The target is a bacterial DUF433 domain-containing protein: MSSENLLSRITIDPNICSGKPCIKGHRIWVSLILDLLAAGETMEEILSAYPNISREDILACIAYGAEIARDSYVELPLSGTREEAIT

The starting antibody Fv, numbered sequentially along each chain, is: VH: EVQLVESGGGLVKPGGSLRLSCAASGFTINDHIMHWVRQTPEKRLEWVATILYYSPRSYFPDSVKGRFTISRDNAKNSLYLQMNSLRAEDTAVYYCARQGYDEDLDLPVGMAVWGQGTTVTVSS VL: DIVMTQTPLSLSVTPGQPASISCKSSQRLFELNDLSPLNWYLQKPGQSPQLLIYYASYRASGVPDRFSGSGSGTDFTLKISRVEAEDVGVYYCMQWSVKPNTFGGGTKVEIK

Co-folded model of the target and the binder:
């Protein structure tokens, strides 16, 4: 829906993120960002402390939390899964 | 080599003002979150200011909020703490500190590099 | 504000013997990727504080492996497996989970 571009920034990688949703290309869990915001950190503080992520990455974490909070699923692509083996 | 050198401490009367400086070498100060921390005569450590990288955005505990300001001059690669309306309880050694980062964890690590400190005494 | 309580306040150790320092927070620290934002600092006599341990258990660069940290939630411990003369000074814990960042009161370690 309107959050589709943001949600594309979230990935699940069983070998890196321990199977938890994280920001694509980082070891930063969605829950880490949400916990920082809940502790009162501003977006600007987070961006300064995590120099390799973007404002859109933080918004993606919020969008993921919003999708989970609705009475509906969030489906995300999983790295290295669901591909038919070409063995 | 990464170094932080504080200066500008001294004796000042209550209600007075003082500006502390922290000269950075071996890195670009604007690229990092910077802090001021003070150590009281009782040897307690207290955080007093933070400034974000590439930003004037700053943060303070309630004990100094409204009285202290933090800034940097990127041309001089220096950090400043402006202290106004000084009180006896502001007597301390003041350190500047640089926030660190662990690239393997992809996480910040808090105050990692500290200067040598400069002494501020607020006394009648 | 989160109050950090260190025990003991001072410790006199025979060289080569272990030492253990406790740090307790007045409330549970938020975790970042299952890591507690709790650091340990050493201030040697006449020096500024230096980072020893971050995220409760990660040693800073150059810190000997005789230093180890552990703990989560509200209870944190720094251990020195064999105290050496260069380990003398005041040890501080610091939480940076919730602003304001707060330090413990310090633990002075001496050689007897």
């Amino acid at each position: 829906m309107s959050s589709e571009n943001l949600l594309s920034r979230i990935t699940i990688d069983p070998n890196i993120c321990s199977g938890k949703p994280c920001i694509k290309g980082h070891r930063i869990w969605v829950s880490l960002i949400l916990d920082l915001l809940a502790a009162g950190e501003t977006m600007e503080e987070i961006l300064s402390a995590y120099p390799n992520i973007s404002r859109e990455d933080i918004l993606a974490c919020i969008a993921y939390g919003a999708e989970i909070a609705r009475d509906s699923y969030v489906e995300l692509p999983l790295s290295g899964t669901r591909e038919e083996a070409i063995t | 080599e990464v170094q932080l050198v504080e200066s500008g401490g001294g004796l000042v009367k209550p209600g007075g003002s003082l500006r502390l400086s922290c000269a950075a070498s071996g890195f670009t100060i604007n690229d990092h979150i910077m802090h001021w921390v003070r150590q009281t005569p009782e040897k307690r450590l207290e955080w007093v200011a933070t400034i974000l990288y590439y930003s004037p955005r700053s943060y303070f505990p309630d004990s100094v909020k409204g009285r202290f300001t933090i800034s940097r001059d990127n041309a001089k690669n220096s950090l400043y703490l402006q202290m106004n309306s000084l009180r006896a309880e502001d007597t301390a050694v003041y350190y500047c500190a640089r926030q660190g980062y662990d690239e393997d964890l992809d996480l910040p690590v808090g105050m990692a590099v500290w200067g040598q400190g400069t002494t501020v005494t607020v006394s009648s | 504000d989160i109050v950090m309580t260190q025990t003991p306040l001072s410790l006199s150790v025979t060289p080569g013997q272990p030492a253990s320092i406790s740090c307790k927070s007045s409330q549970r620290l938020f975790e970042l990727n299952d890591l507690s934002p709790l650091n340990w600092y050493l201030q040697k006599p006449g020096q500024s504080p230096q980072l020893l341990i971050y995220y409760a258990s990660y040693r800073a660069s150059g810190v000997p492996d005789r230093f180890s940290g552990s703990g989560s939630g509200t209870d944190f411990t720094l251990k020195i497996s064999r105290v050496e003369a260069e380990d003398v000074g005041v040890y501080y814990c610091m939480q940076w989970s919730v602003k304001p960042n707060t330090f413990g009161g310090g633990t002075k370690v001496e050689i007897k």

Every structure and every shift in binding described here is a computational prediction, unconfirmed by measurement.

Q: The binder's light-chain residue L:K99, in CDR-L3, forms salt bridges with target E41 and E45. So if I introduce L:K99M, does predicted binding go down?

A: Yes, it drops, and the starting design remains the reference, our best so far. The variant cannot be placed reliably on the target. Methionine is long but uncharged, so the likely cost is the lost pairing with those glutamates.

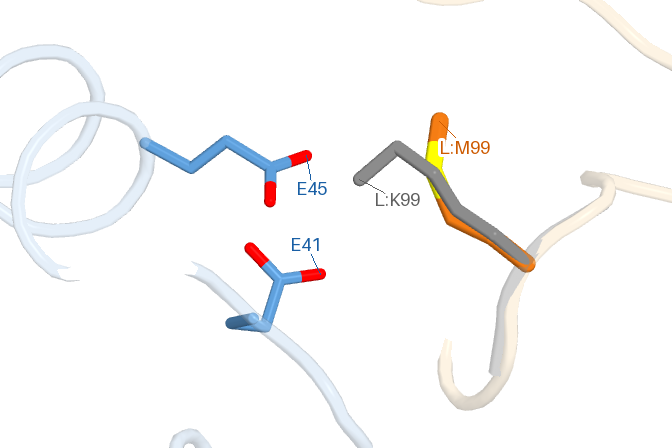
L:K99M is overlaid on the reference pose, with the old side chain gray, the new one orange, and target E41 and E45 blue. Only one of the repeated predictions is pictured each time, with dashes for its possible hydrogen bonds; only those that persist from model to model count as bonds in the text.

Q: In the heavy chain's CDR-H3, H:Y101 rests against target P51, while H:D106 hydrogen-bonds to target H26 and touches I28. H:Y101V with H:D106L: good idea or bad idea for binding?

A: Bad idea; predicted binding drops. No dependable pose emerges. Valine may fall short of the proline, and leucine's side chain cannot hydrogen-bond, so either change could be responsible.

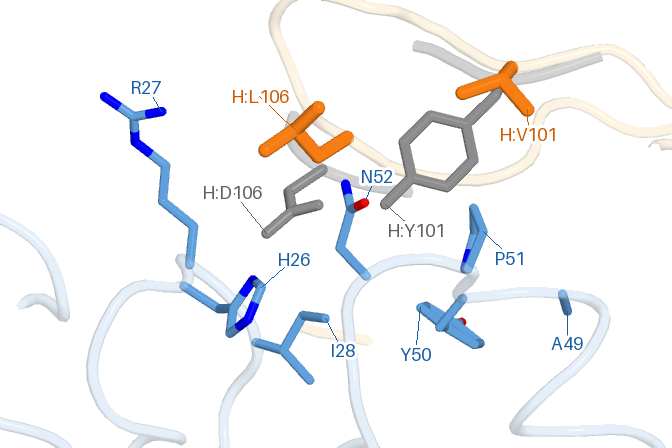
H:Y101V and H:D106L are overlaid on the reference pose near target H26, I28 and P51.

Q: H:L107, also in CDR-H3, lies against target Y50. Would H:L107N make the binder better?

A: Probably not; it looks worse in the prediction, and its placement is uncertain. A polar amide is presumably a poor substitute for leucine against an aromatic ring.

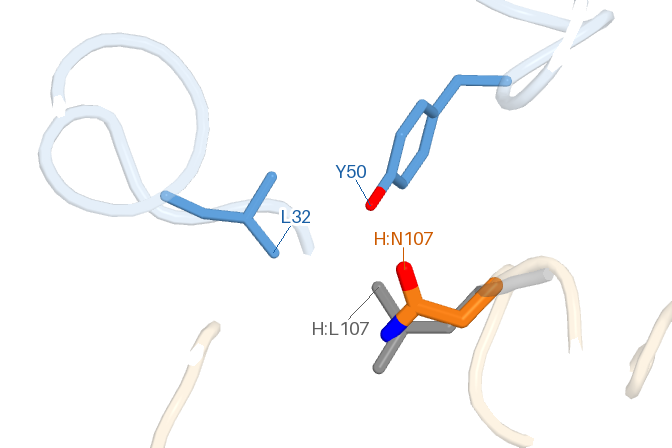
H:L107N is shown on the reference pose with target L32 and Y50.

Q: H:D106 contacts target H26 and I28, and nearby H:P108 sits against target A49 and Y50. Does the variant with H:D106N and H:P108Q retain less affinity than the reference?

A: Yes, it is predicted to retain less. Its contacts cannot be read with confidence. One change removes a charge and the other a rigid ring, and this step cannot separate their effects.

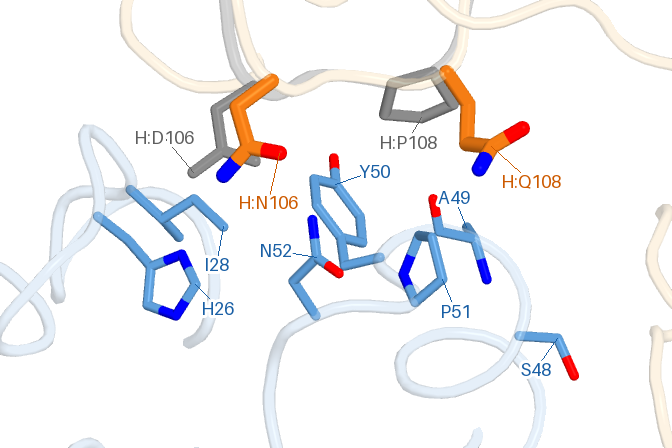
H:D106N and H:P108Q are laid onto the reference pose beside target H26, I28, A49 and Y50.

Q: H:Y101 touches target P51, and L:L32 in CDR-L1 meets the target's helical L32 and L36. What does H:Y101H with L:L32I do to affinity?

A: It lowers the computed affinity and leaves the pose unsettled. Both changes look mild, but a smaller, more polar ring or a shifted branch point could spoil the fit against these nonpolar residues.

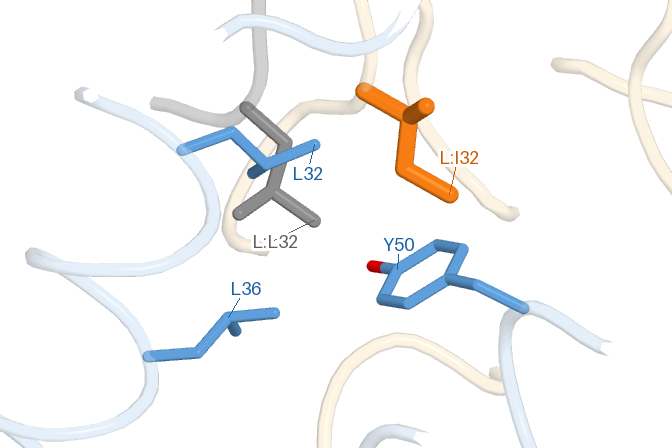
L:L32I is shown with target L32, L36 and Y50.

Q: H:Y53 in CDR-H2 hydrogen-bonds to the backbone of target L47 and leans on L47, S48 and P51. H:D106 meets target H26 and I28. In your view, does H:Y53V with H:D106T make the binder stick better?

A: No, it makes predicted binding worse, with no trustworthy pose to inspect. Valine lacks tyrosine's reach and hydroxyl, and threonine lacks aspartate's charge; either loss might matter.

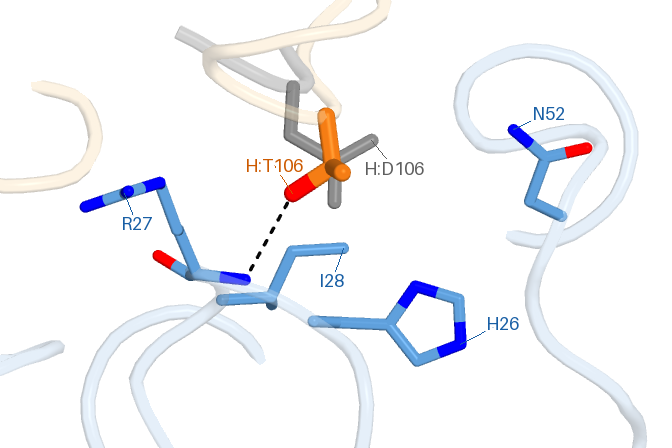
H:D106T appears among target H26, R27, I28 and N52.

Q: H:L105 in CDR-H3 only grazes target R27, as L:S97 in CDR-L3 does target A39. If I introduce H:L105V and L:S97G, does binding go down?

A: No, predicted binding holds about steady, and the reference stays. Valine still grazes R27, and glycine has no lasting contact. In CDR-H2, H:Y54 gains contacts with target L47 and S48, while its neighbours lose some with P51 and E44. The two changed positions probably contribute little.

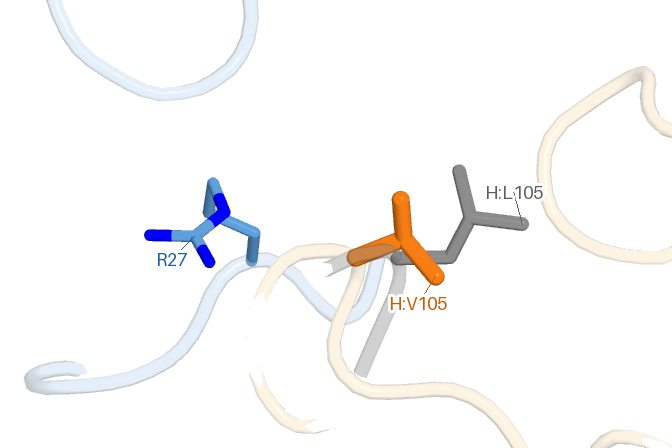
H:L105V is drawn beside target R27.

Q: Return to H:P108, which lies against target A49 and Y50. Is H:P108A on its own a good idea or a bad idea for binding?

A: Bad idea; modelled binding drops. The pose is unreliable, but this time the loss belongs to one position. Proline's ring may both supply a nonpolar surface and hold CDR-H3 in shape.

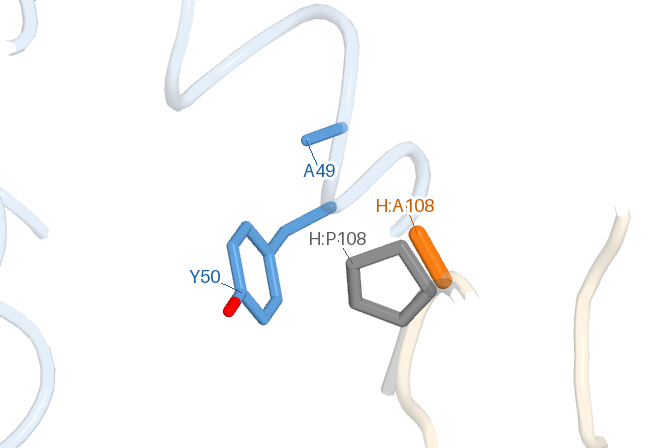
H:P108A is superimposed on the reference pose by target A49 and Y50.

Q: Take the same proline, with the same target neighbours, A49 and Y50. Would H:P108G make the binder better?

A: Probably not; the prediction looks worse and again gives no clear placement. Glycine removes the side chain and frees the backbone, which fits the idea that the ring's shape and stiffness matter.

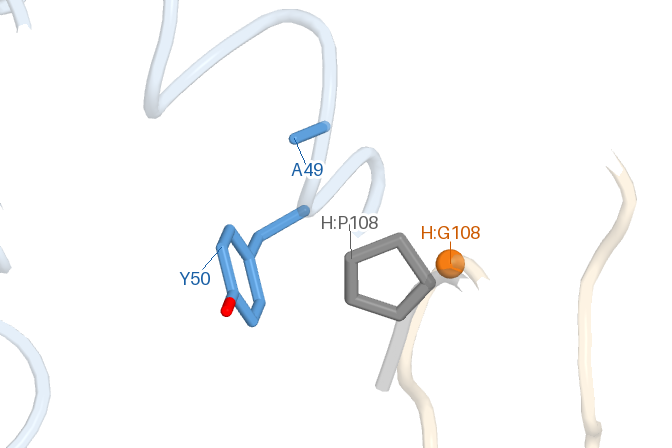
H:P108G is overlaid on the reference pose with target A49 and Y50.

Q: L:N33 in CDR-L1 hydrogen-bonds to the backbone of target R27 and W29 and nestles against W29 and L32. Does the L:N33Q variant retain less affinity than the reference?

A: No, it is predicted to hold far more, and it becomes the reference. Glutamine keeps the same partners. Elsewhere, H:Y54 gains contacts with target L47 and S48, H:S55 trades its hydrogen bond to E44 for packing, and H:Y53 and H:R57 lose packing against P51 and E44, respectively.

Similar shifts accompany H:L105V with L:S97G and bring no benefit there, so the contacts alone do not explain the gain. Perhaps the extra methylene lets the amide reach the target backbone with less strain.

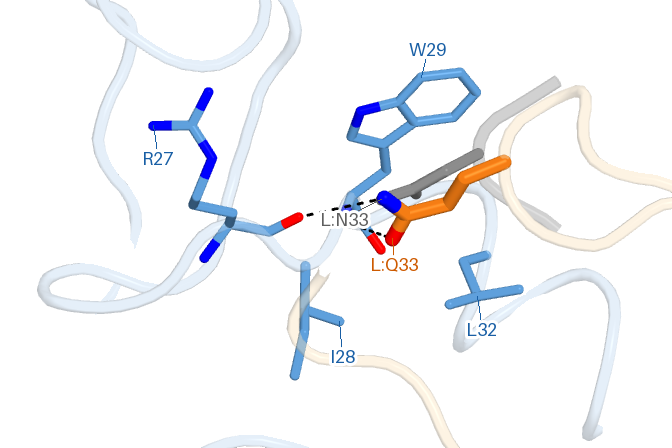
L:N33Q is shown against target R27, I28, W29 and L32.

Q: H:Y54 now lies against target L47 and S48, with a hydrogen bond from its backbone to S48. L:V98 in CDR-L3 has no consistent target contact. What does H:Y54M with L:V98R do to affinity?

A: It raises the predicted affinity, and both changes join the reference. Methionine keeps tyrosine's contacts, arginine finds no stable partner, and H:Y53 loses its bond to the target L47 backbone. None of that explains the gain. A flexible methionine might fit more easily, or added positive charge might suit the target's glutamates, but neither change is tested alone.

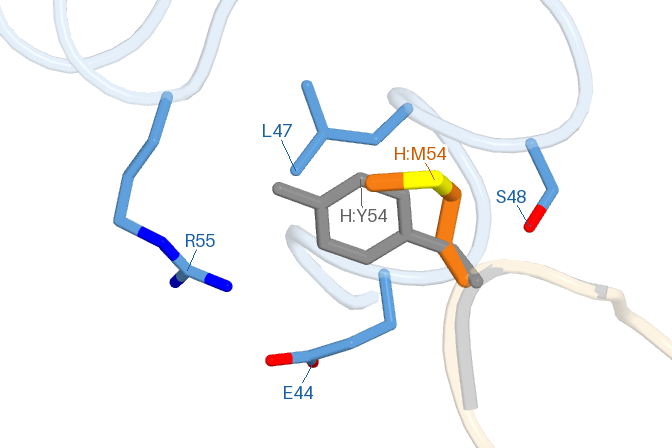
H:Y54M appears with target E44, L47, S48 and R55.

Q: In this reference, H:Y53 touches target S48 and hydrogen-bonds to its backbone, while L:F30 in CDR-L1 rests on target D35. Would you say H:Y53R with L:F30R makes the binder stick better?

A: Yes, it improves predicted binding, and both changes are carried into the reference. H:R53 hydrogen-bonds to the backbone of target L47, S48 and P51 and presses against S48 and P51. L:R30 merely brushes target A39. Arginine is well suited to donating hydrogen bonds to exposed carbonyls where a helix ends, a plausible reason, although the credit belongs to the pair.

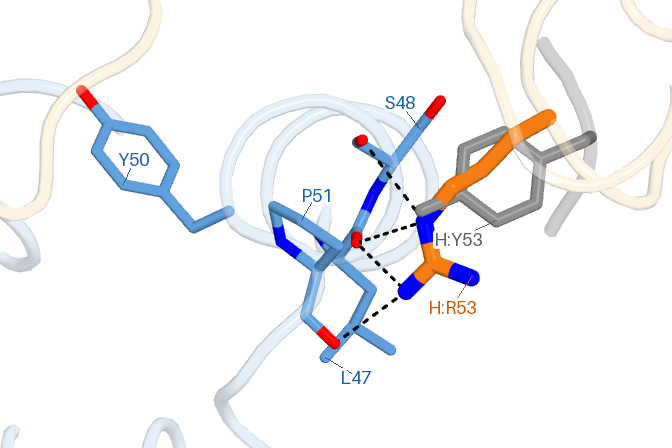
H:Y53R is drawn with target L47, S48, Y50 and P51.

Q: In CDR-L1, L:L32 touches target L32, and L:D34 lies against target W29. So if I introduce L:L32P and L:D34E, does binding go down?

A: Yes, predicted binding drops sharply. Both new residues keep those partners, while H:D106 gains a hydrogen bond to target H26 and H:Y101 loses contact with Y50. That hardly accounts for so large a fall. Proline may distort the loop that presents L:Q33, or the longer glutamate may fit poorly beside the tryptophan.

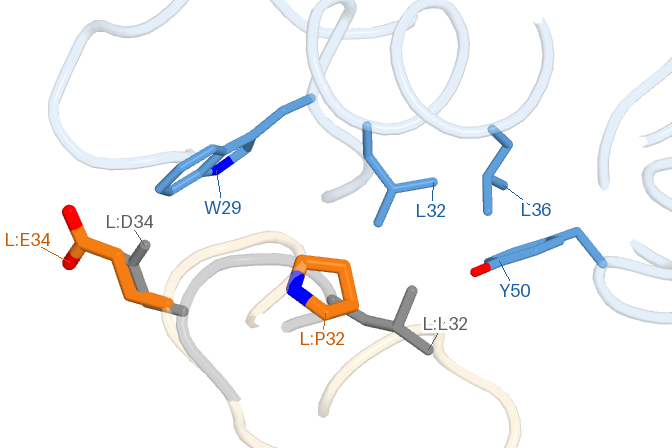
L:L32P and L:D34E are shown near target W29, L32, L36 and Y50.

Q: H:E103 in CDR-H3 hydrogen-bonds to target N52. L:Q33 bonds to the backbone of target R27 and W29 and touches W29 and L32. H:E103Y with L:Q33N: good idea or bad idea?

A: Bad idea; computed binding drops. Tyrosine only skims N52, while asparagine keeps glutamine's partners. H:Y59 loses its hydrogen bond to target E45, though H:D106 picks up H26 and L:L32 picks up L36. Shortening L:Q33 is a likely cost, given the earlier L:N33Q step, and the lost bond to N52 may add to it.

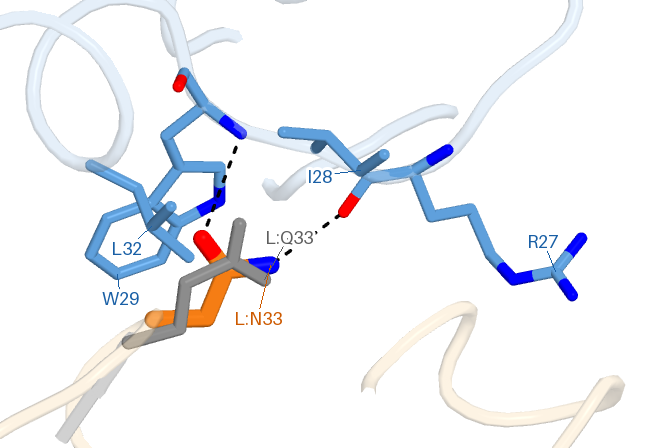
L:Q33N appears beside target R27, I28, W29 and L32.

Q: H:L52 in CDR-H2 sits against a target helix at E44, E45 and S48. Would H:L52F make the binder better?

A: Probably not; it looks worse as modelled. Phenylalanine keeps E45 and S48 but loses E44. H:S55 also loses its hydrogen bond to E44, and the salt bridge from H:R57 moves from E44 to E45. The bulkier ring seems to nudge the loop off that glutamate.

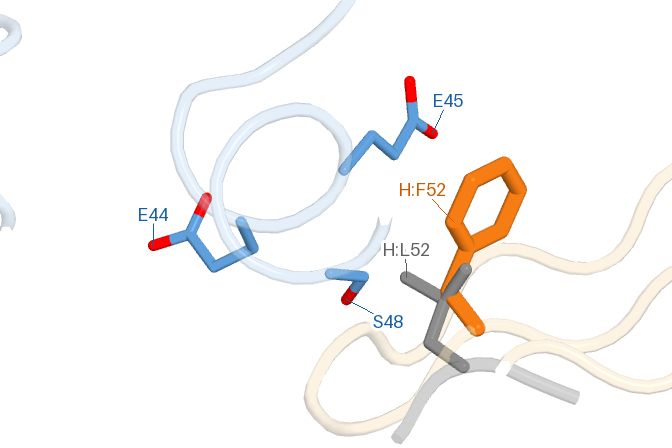
H:L52F is drawn against target E44, E45 and S48.

Q: H:S55 in CDR-H2 hydrogen-bonds to target E44, and L:R30 makes only glancing contact with target A39. Does the variant with H:S55T and L:R30S retain less affinity than the reference?

A: No, it is expected to retain about the same, so the reference stands. Threonine keeps the hydrogen bond and adds packing against E44, while L:S30 has no regular partner. A small hydroxyl residue may be enough at H:55, and arginine seems dispensable at L:30, unless the effects cancel.

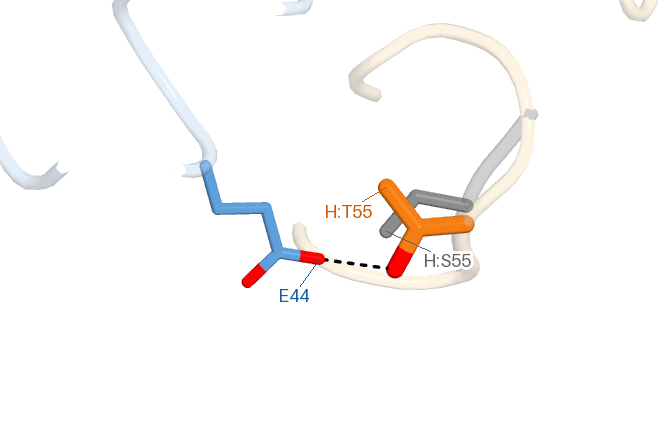
H:S55T is shown next to target E44.

Q: H:D106 now hydrogen-bonds to the backbone of target R27 and touches R27 and I28, while H:P108 rests on target Y50. What does H:D106E with H:P108K do to affinity?

A: It lowers predicted affinity a great deal. Glutamate keeps the backbone bond and I28 and adds target H26; lysine lies along target A49 and Y50. However, H:Y101 loses target Y50 and H:E103 loses its bond to N52. Longer side chains and the missing proline may reshape CDR-H3 at the expense of its other contacts.

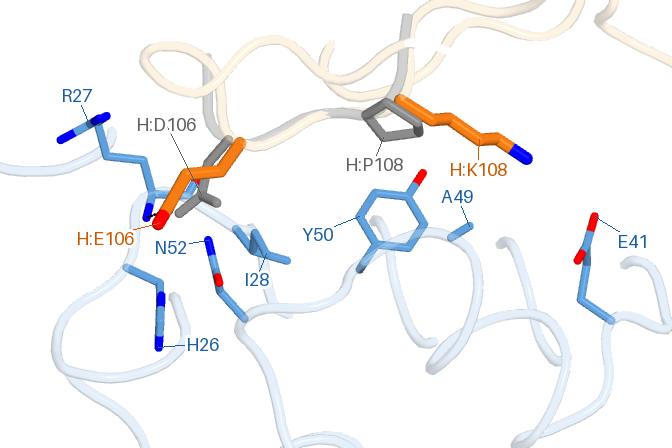
H:D106E and H:P108K appear with target H26, R27, I28, A49, Y50 and N52.

The best design overall carries L:N33Q, H:Y54M, L:V98R, H:Y53R and L:F30R. It has a confidently modelled interface and is predicted to bind far better than the start.

Its sequence is: VH: EVQLVESGGGLVKPGGSLRLSCAASGFTINDHIMHWVRQTPEKRLEWVATILRMSPRSYFPDSVKGRFTISRDNAKNSLYLQMNSLRAEDTAVYYCARQGYDEDLDLPVGMAVWGQGTTVTVSS VL: DIVMTQTPLSLSVTPGQPASISCKSSQRLRELQDLSPLNWYLQKPGQSPQLLIYYASYRASGVPDRFSGSGSGTDFTLKISRVEAEDVGVYYCMQWSRKPNTFGGGTKVEIK

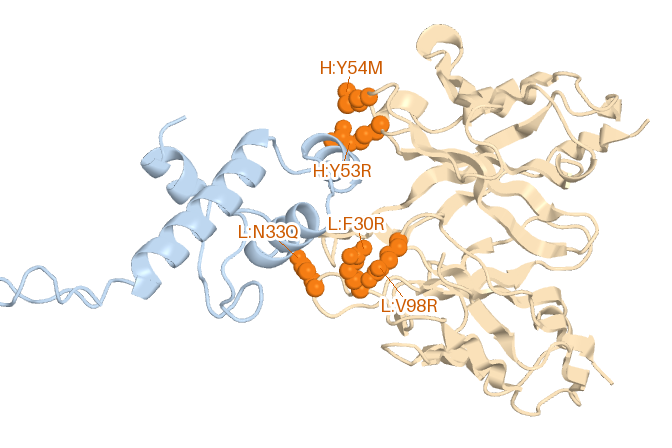
The whole final complex is shown with the target pale blue, the binder pale orange, and side chains that differ from the start as orange spheres.

So what does this target want from a binder? Around target R27, W29 and L32, the predictions favor glutamine over asparagine at L:33, the clearest single gain, with L:L32 and L:D34 kept on either side. At the acidic helix bearing target E44 and E45, they favor positive charges at L:K99 and H:R57, hydroxyls at H:S55 and H:Y59, and a moderately sized hydrophobic residue at H:L52. Where that helix ends, H:I33 covers target S48 and A49, and H:R53 offers hydrogen bonds to the target backbone. Both H:R53 and H:M54 are favored only as members of paired changes.

Against target Y50 and P51, the predictions favor nonpolar packing from H:Y101, H:L107 and H:P108, with H:E103 and H:D106 making polar contacts nearby. Every variant that replaces H:Y101 or H:D106 fares worse, though always with a second change present. The predictions argue most directly against removing the charge at L:99, making H:107 polar, putting a bulky ring at H:52, or giving up the proline at H:108.